Side-chain changes in a minibinder designed against a Pullulanibacillus UPF0178 protein

The target is the UPF0178 protein GCM10011391_27360 from Pullulanibacillus.

Target sequence: MVETKAKNDLKTKDDRCFLYVDADACPVKDEISKVAHAYNIDVIYVASYNHLSSNNKGHWIMVDPDREAADLYIVNHVKAGDIVVTWDMGLAGLLTNRRVYVITPNGKVIEEEQMPEILHFRYLAKMERMAHKHTKGPKPFTDVDRHYFVEGLTALIRRKQAQLNE

The starting design is an 81-residue minibinder.

Starting sequence: MTKEERQRAVTARYLPIYKALNQETDAILDAAIAVQMAIDAGDGENREELEAELASLFAQDMRVFKKGERLFDDYVAEVNQ

The predicted pose of the binder on its target:
Amino acid sequence: MVETKAKNDLKTKDDRCFLYVDADACPVKDEISKVAHAYNIDVIYVASYNHLSSNNKGHWIMVDPDREAADLYIVNHVKAGDIVVTWDMGLAGLLTNRRVYVITPNGKVIEEEQMPEILHFRYLAKMERMAHKHTKGPKPFTDVDRHYFVEGLTALIRRKQAQLNE
Amino acid sequence: MTKEERQRAVTARYLPIYKALNQETDAILDAAIAVQMAIDAGDGENREELEAELASLFAQDMRVFKKGERLFDDYVAEVNQ
């Protein structure tokens, strides 16, 4: 039986679940919108003013052009049970102790008990980027990558909803 | 003051503190990468000392992360007063 945080998870039962997106570098916004709509989850995209698009469908919150401003907005507004989509492993680690569900755009769900490994992965990722200064950039996001994210987010939502019904 | 004006002021005060923690993390990770490069380039003679330095840097990274956890706790508590 998973225990420990179940009491605080129930505090969000009267509020609608929100999904916050760290939107400045998120490649899966369409996928988020579709999955969230299917599960009746409200999506809030958090972006800096210098990242505006002429086709900003949905609920957008614009913050000062400062990555840390988006992080502080998210941490202040999330409640236990909400979902955050972000690439930022530092932010992810800081959110998991607040009973917030975190998933990366490539479909990885971040759990609090994985924090030592997550910090180490941040180091390895930085080292790899420095080693690749002389090579071509990253691969584009494919339909397979998008499908993997959809599977991950869907599984996360289903697990979350099963826990609320207990 | 209005609730919104107070919250903006609290956020403005915490923003540079959070930036400083991120800069501290970046510096620690840069140092760790330099130590790893020295390990990779060496002939193994000082490997134990370099590996101990690397472990110390990872411990420092964890301590800065713990400061971030405290910062978020303090921020959320203050911004919602």
């Amino acid at each position: 039986m998973v225990e420990t945080k179940a009491k605080n998870d129930l505090k969000t039962k009267d509020d609608r679940c929100f999904l916050y997106v760290d939107a400045d570098a998120c490649p899966v916004k369409d996928e988020i919108s579709k999955v969230a709509h299917a599960y009746n989850i409200d999506v809030i995209y958090v972006a800096s003013y210098n990242h505006l698009s002429s086709n900003n469908k949905g609920h957008w919150i614009m913050v000062d052009p400062d990555r840390e401003a988006a992080d502080l907005y998210i941490v202040n507004h999330v409640k236990a049970g909400d979902i955050v989509v972000t690439w930022d492993m530092g932010l992810a680690g800081l959110l998991t102790n607040r009973r917030v569900y975190v998933i990366t755009p490539n479909g990885k769900v971040i759990e609090e008990e994985q924090m030592p490994e997550i910090l180490h992965f941040r180091y390895l990722a930085k080292m790899e980027r420095m080693a690749h200064k002389h090579t071509k950039g990253p691969k584009p996001f494919t339909d397979v990558d998008r499908h993997y994210f959809v599977e991950g987010l869907t599984a996360l939502i289903r697990r979350k909803q099963a826990q609320l019904n207990e | 003051m209005t609730k919104e004006e107070r919250q903006r002021a609290v956020t403005a005060r915490y923003l540079p503190i959070y930036k400083a923690l991120n800069q501290e993390t970046d510096a620690i990770l840069d140092a760790a990468i330099a130590v790893q490069m020295a390990i990779d380039a060496g002939d193994g003679e000082n490997r134990e000392e370099l590996e101990a330095e690397l472990a110390s840097l990872f411990a420092q990274d964890m301590r800065v992360f713990k400061k971030g956890e405290r910062l978020f706790d303090d921020y959320v508590a203050e911004v919602n007063q």

The site is mostly helical and spans three stretches of the target: D64 to N76, G90 to R98, and M115 to M130. Two binder helices lie against it. All structures and binding effects described here are inferred by computation, and none has been observed experimentally. Each mutant is made from the running best, initially the starting design, and compared with it. Changes always refer to the binder, and target residues are identified as such.

(1) Q36I/E69D/D73A is predicted to impair binding severely. On helix 1, residue 36 shifts from target M127 to Y123. On helix 2, D69 stays against target L94 and adds a hydrogen bond to target N97, while A73 gives up the salt bridge to target R98 and makes no steady contact. Losing that charge pair may contribute, but the three changes are not tested separately. The starting design is retained.

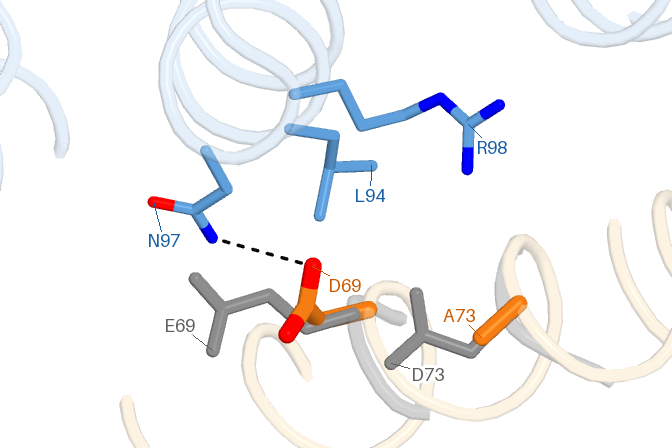
E69D and D73A near target L94, N97 and R98, with old side chains in gray, new ones in orange and target residues in blue, as in all close-ups. The close-ups each come from a single predicted structure, whose polar contacts are dashed; some don't hold up in repeat predictions, and the text doesn't count them.

(2) D61Q comes out ahead in the prediction. This helix 2 residue trades a salt bridge with target R122 for packing against target L119. Binder T25 now meets target R122, and binder M62 reaches target M115. A longer, neutral side chain may suit the edge of this nonpolar patch better than a carboxylate, which is costly to strip of water. The mutant becomes the running best.

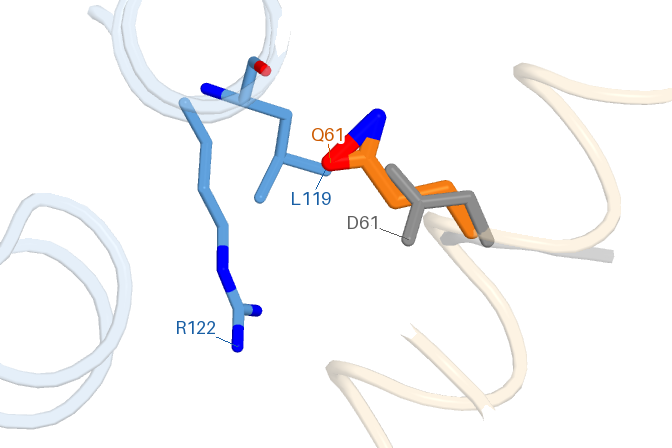
D61Q with target L119 and R122.

(3) L29D underperforms in silico. The helix 1 leucine lies against target R122, Y123 and K126, whereas the aspartate makes only a salt bridge to R122. Binder D26 also loses its salt bridge to target K126. Arginine and lysine have long hydrocarbon stems, and covering these and the tyrosine ring appears to be worth more than the new charge pair. L29 stays.

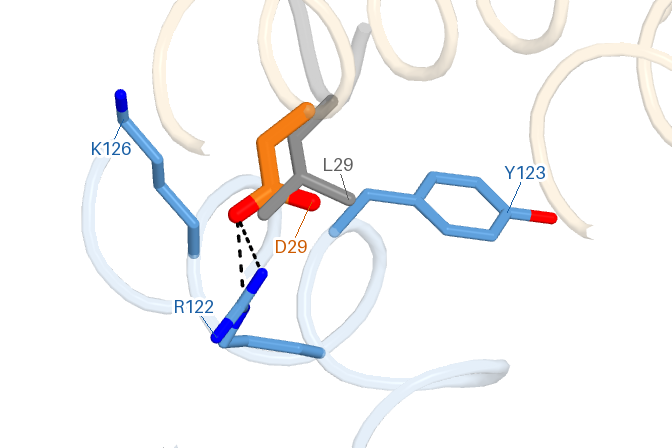
L29D with target R122, Y123 and K126.

(4) For L15K, the predicted effect is strongly negative. The helix 1 leucine rests on target D66, E68, A69 and L72. With lysine there, the binder cannot be placed reliably on the target, so no new contacts can be assigned. Nearby acidic residues are evidently not enough to make lysine favorable in this design, and the change is not kept.

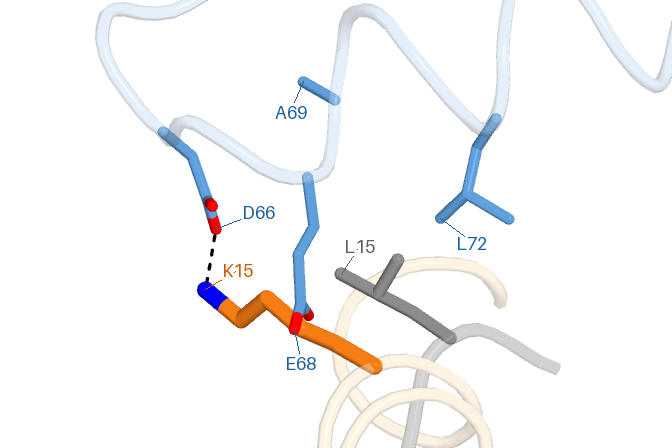
L15K with target D66, E68, A69 and L72.

(5) T25L/F58K/V76K falls far behind in the prediction. On helix 1, residue 25 leaves target R122 and only grazes G90. On helix 2, residue 58 moves from target Y123 to L119, and K76 adds target N76 to the existing contact with target V75. Binder L29 also loses target Y123. Reduced cover of that ring is a plausible cost, though no single change can be blamed. The D61Q design remains the running best.

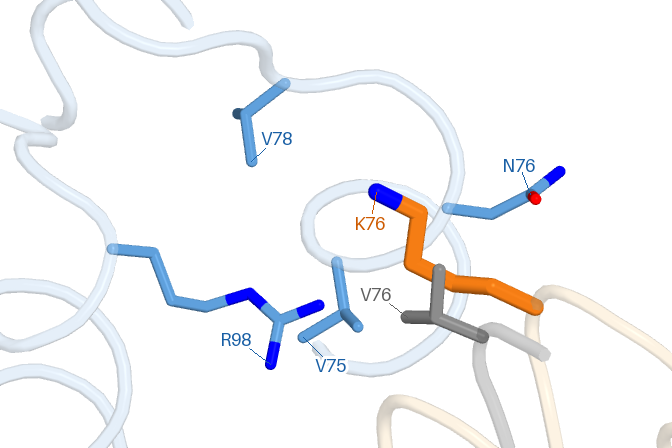
V76K with target V75, N76, V78 and R98.

(6) L15K/G68M/E69M is predicted to improve binding. K15 now forms salt bridges with target D64 and D66 while still lying against target L72. On helix 2, M69 settles onto target M115, which the glutamate only brushed, and M68 lightly touches target L94 and R122. Binder F65 gains target G90.

Since L15K alone fares so poorly in mutant 4, its effect depends on one or both methionines. They may stabilize the pose, as methionine favors a helix more than glycine does and suits a nonpolar surface better than glutamate. All three changes enter the running best.

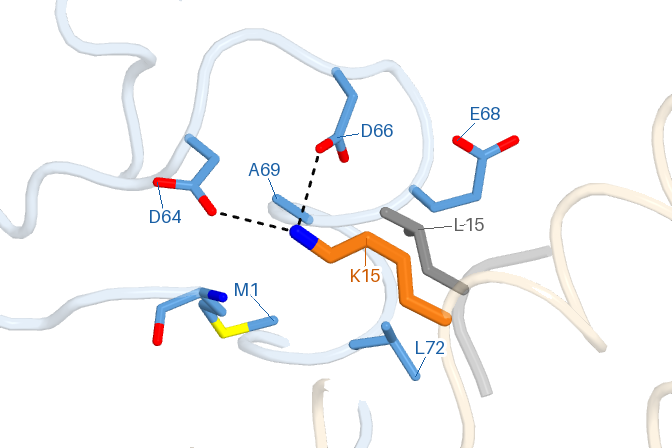
L15K with target M1, D64, D66, E68, A69 and L72.

(7) R8V/D30Y/Y75V underperforms by a wide margin in silico. Residue 8 has no steady contact in either form. On helix 1, residue 30 exchanges its salt bridge to target K126 for packing on target M130. On helix 2, residue 75 moves from target L72 to V75 and N76, and binder F72 loses target D71 and L72. Uncovering the leucine and removing the charge pair could both matter. None of the changes is kept.

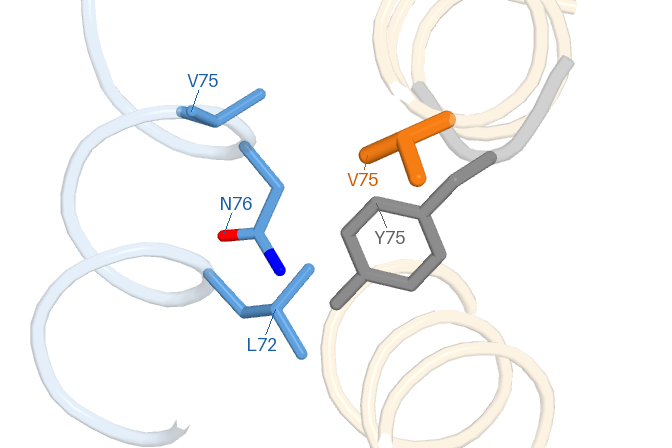
Y75V with target L72, V75 and N76.

(8) The predicted effect of I33V is negative. Valine, one carbon smaller, keeps this helix 1 position against target K126, M127 and M130 but no longer reaches Y123. The salt bridge from binder D26 to target K126 also disappears. The extra reach of isoleucine probably helps fill the space between the tyrosine and the methionines, and I33 is retained.

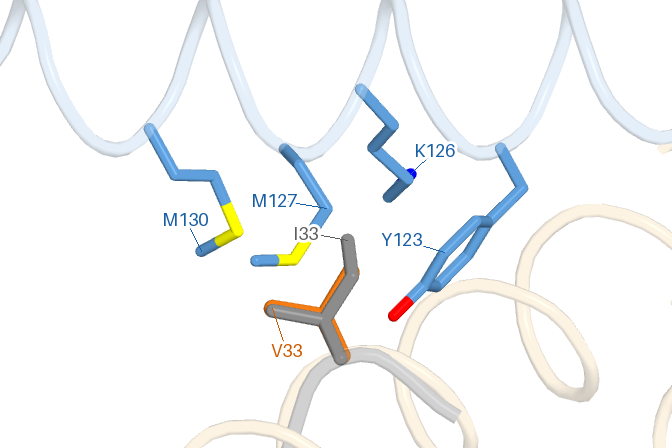
I33V with target Y123, K126, M127 and M130.

(9) F58V is predicted to impair binding greatly. The helix 2 phenylalanine lies against target H120 and Y123, while valine loses both and only skims target P116 and L119. Binder K19 and D26 lose their salt bridges to target E68 and K126, respectively. A short, branched side chain seems unable to span the two rings, so F58 stays.

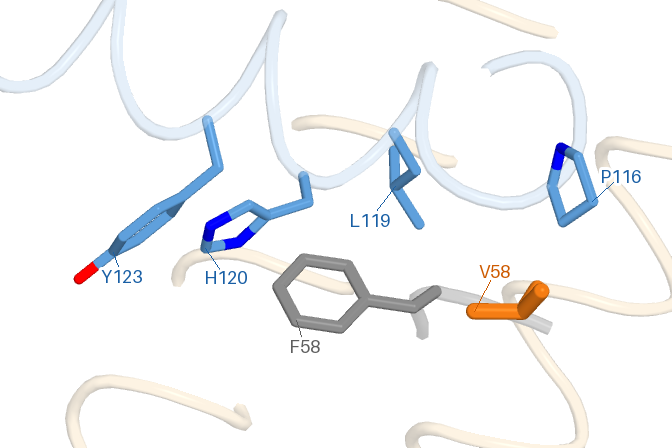
F58V with target P116, L119, H120 and Y123.

(10) F65Y comes out far behind in the prediction. The helix 2 ring keeps its contacts with target G90, G93, L94, M115 and L119, and the tyrosine adds hydrogen bonds to the backbone of G90 and L94. These contacts do not explain the result. One possibility is that burying a hydroxyl in this snug, nonpolar hollow costs more than the hydrogen bonds return. The change is dropped.

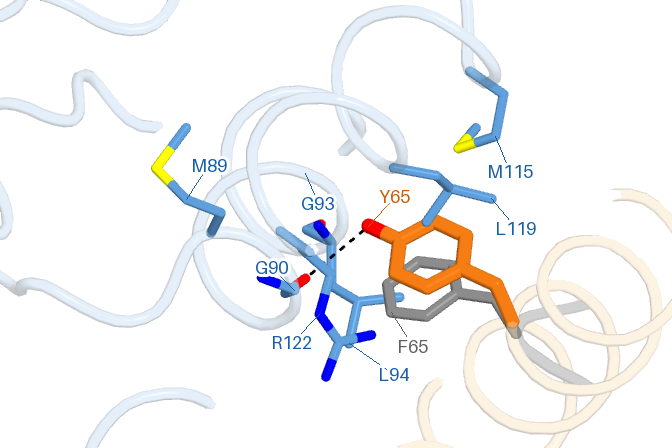
F65Y with target M89, G90, G93, L94, M115, L119 and R122.

(11) K3E/K15F/V76R has a strongly negative predicted effect. Residue 3 stays clear of the target. F15 covers the same target residues as the original leucine but gives up the salt bridges to target D64 and D66. R76 hydrogen-bonds to the backbone of target V75 and V78, yet brings its positive charge close to target R98. Lost attraction and added repulsion are both plausible causes. The running best is unchanged.

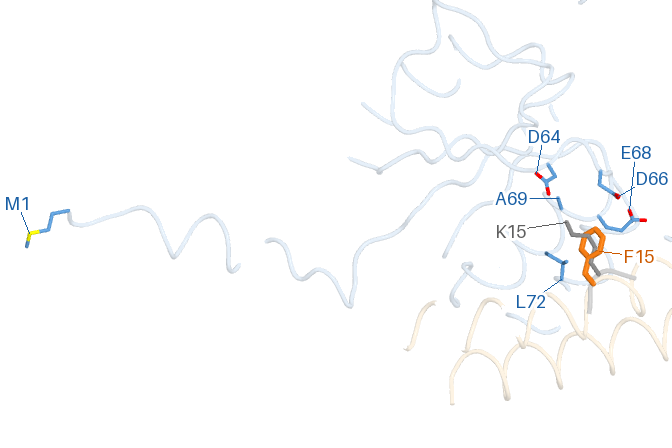
K15F with target M1, D64, D66, E68, A69 and L72.

(12) Q61A underperforms badly in silico. Alanine still touches target L119, but binder F58 loses target H120 and binder F65 loses target G93. Glutamine is thus favored over both aspartate and alanine, which suggests that its advantage goes beyond removing a charge. Its length may help seat the neighboring aromatic rings. Q61 is retained.

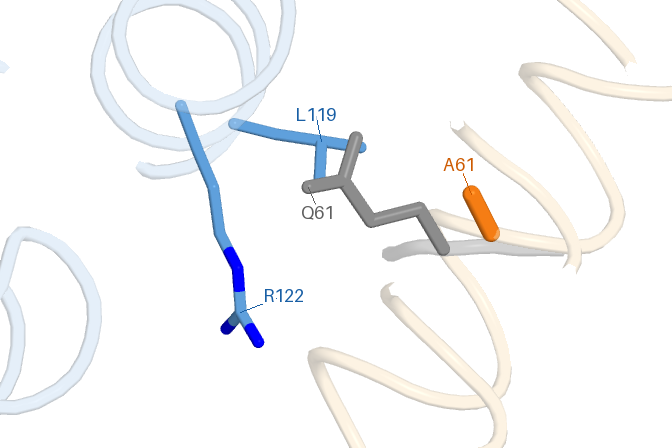
Q61A with target L119 and R122.

(13) With F58L, the design comes out behind in the prediction. Leucine keeps target Y123 but loses H120, and the salt bridge from binder D26 to target K126 is again absent. The setback is smaller than with valine, consistent with leucine reaching one of the two target rings and valine neither. Phenylalanine, which reaches both, stays.

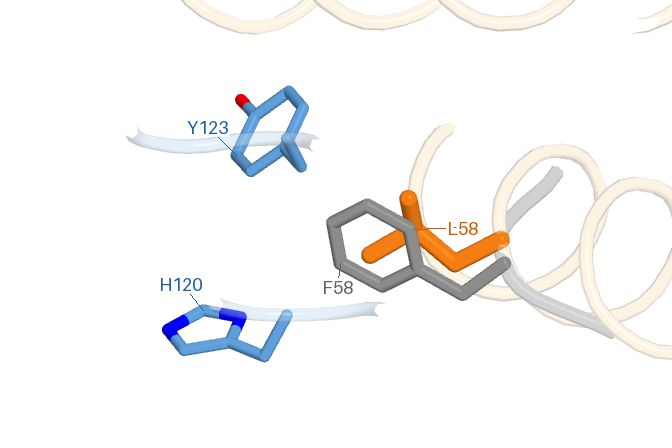
F58L with target H120 and Y123.

(14) N22A/F58Y/M69S is predicted to impair binding substantially. On helix 1, A22 loses the hydrogen bond to target E68 and keeps only a faint contact with target R67. Y58 leaves target H120 and Y123 for L119, and S69 abandons target M115 to hydrogen-bond with target R98. All three stretches of the site are affected, so the cost cannot be assigned to one change. The mutant is set aside.

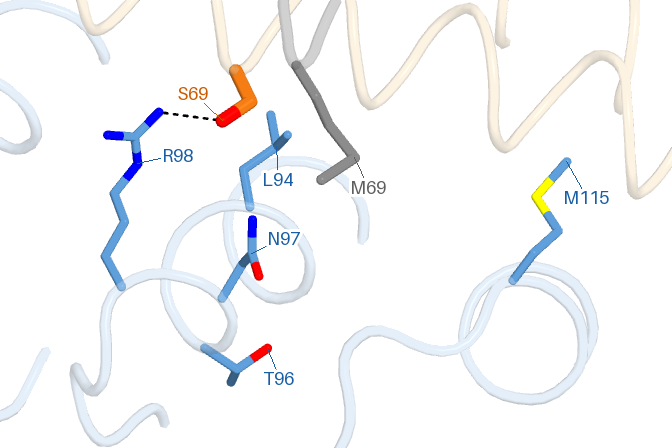
M69S with target L94, T96, N97, R98 and M115.

(15) R8K/I33R/Y75E lags far behind in the prediction. No trustworthy arrangement of the complex emerges, so only the old contacts can be read. R8 has no steady partner, I33 lies among target Y123, K126, M127 and M130, and binder Y75 covers target L72. Placing charges on these two largely nonpolar patches may be the difficulty. The running best stands.

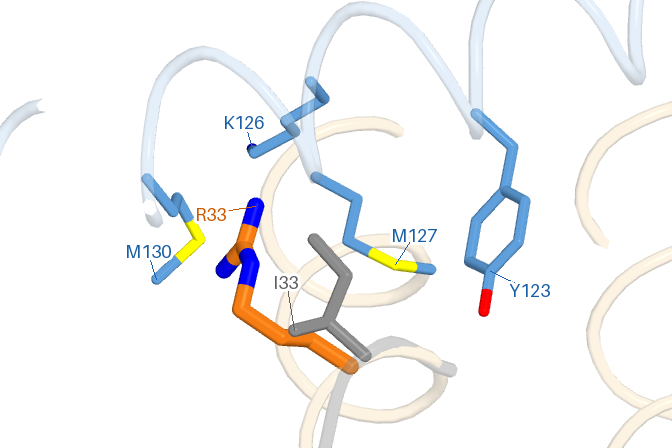
I33R with target Y123, K126, M127 and M130, shown with the mutant laid onto the earlier design's pose.

(16) For E4K/A32S/I33L, the predicted effect is large and negative. Residue 4 makes no steady contact before or after, and S32 touches target Y123 as alanine does. L33 keeps target M127 and M130 but loses Y123 and K126. As with I33V, contact with the tyrosine is lost, hinting that shape matters as well as size, although the other two changes may contribute. None is carried forward.

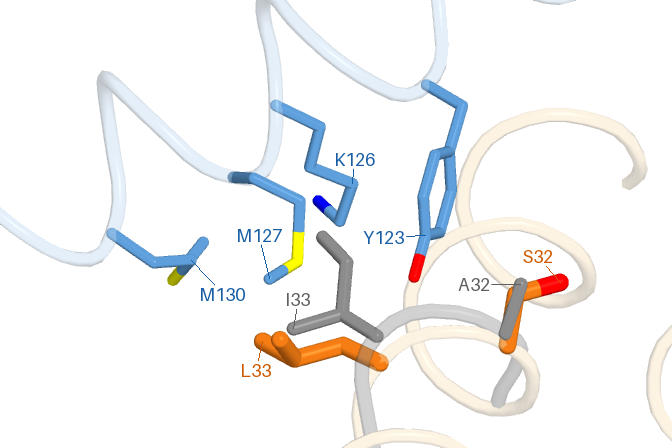
I33L and A32S with target Y123, K126, M127 and M130.

(17) F58W/F65L/V76A strongly underperforms in silico. W58 keeps target H120 and Y123 and adds L119. L65 holds target M115 and L119 but loses G90, G93 and L94, while A76 withdraws from target V75 and N76 and only brushes R98. The two smaller side chains probably leave gaps, and tryptophan cannot be judged independently of them. The changes are not kept.

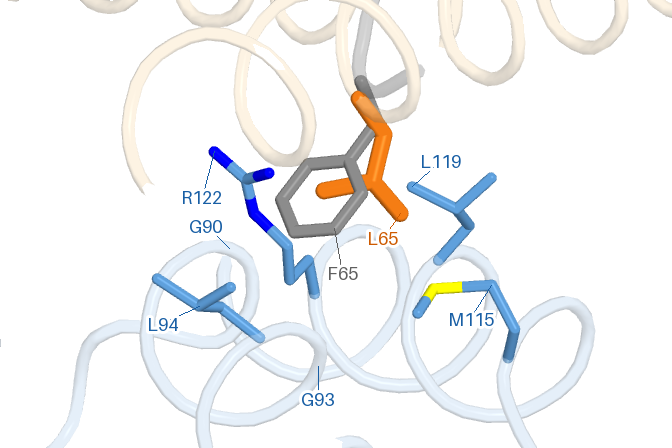
F65L with target G90, G93, L94, M115, L119 and R122.

The best design overall is mutant 6, which differs from the start by L15K/D61Q/G68M/E69M. It is predicted to bind better than the starting design, and its interface is modelled with confidence.

Final sequence: MTKEERQRAVTARYKPIYKALNQETDAILDAAIAVQMAIDAGDGENREELEAELASLFAQQMRVFKKMMRLFDDYVAEVNQ

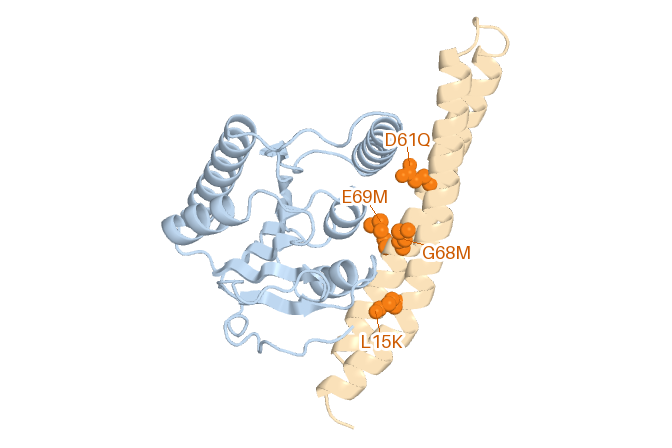
The whole final complex, with the target in pale blue, the binder in pale orange and side chains that differ from the start as orange spheres.

Against this target, the predictions favor a closely fitted nonpolar core. On helix 2, they prefer phenylalanine at 65 in the hollow formed by target G90, G93, L94, M115 and L119, phenylalanine at 58 across target H120 and Y123, and a long, neutral glutamine at 61 beside target L119. On helix 1, leucine at 29 and isoleucine at 33 cover target Y123 and K126, with I33 extending to target M127 and M130. Binder M62, F72, Y75 and V76 add further packing, though none is tested alone.

Around this core, the favored design matches the target's charges. Binder K15 pairs with target D64 and D66, K19 with target E68, D26 and D30 with target K126, and D73 with target R98. Lysine at 15 is favored only as part of the set that includes methionines at 68 and 69.

The predictions disfavor smaller side chains at 33, 58 and 61, aspartate at 29 or 61, and a hydroxyl on the ring at 65. Evidence from combined changes also cautions against charges at 33 and 75 and a positive residue at 76, near target R98. At this site, a new salt bridge or hydrogen bond is generally not predicted to make up for disturbed packing.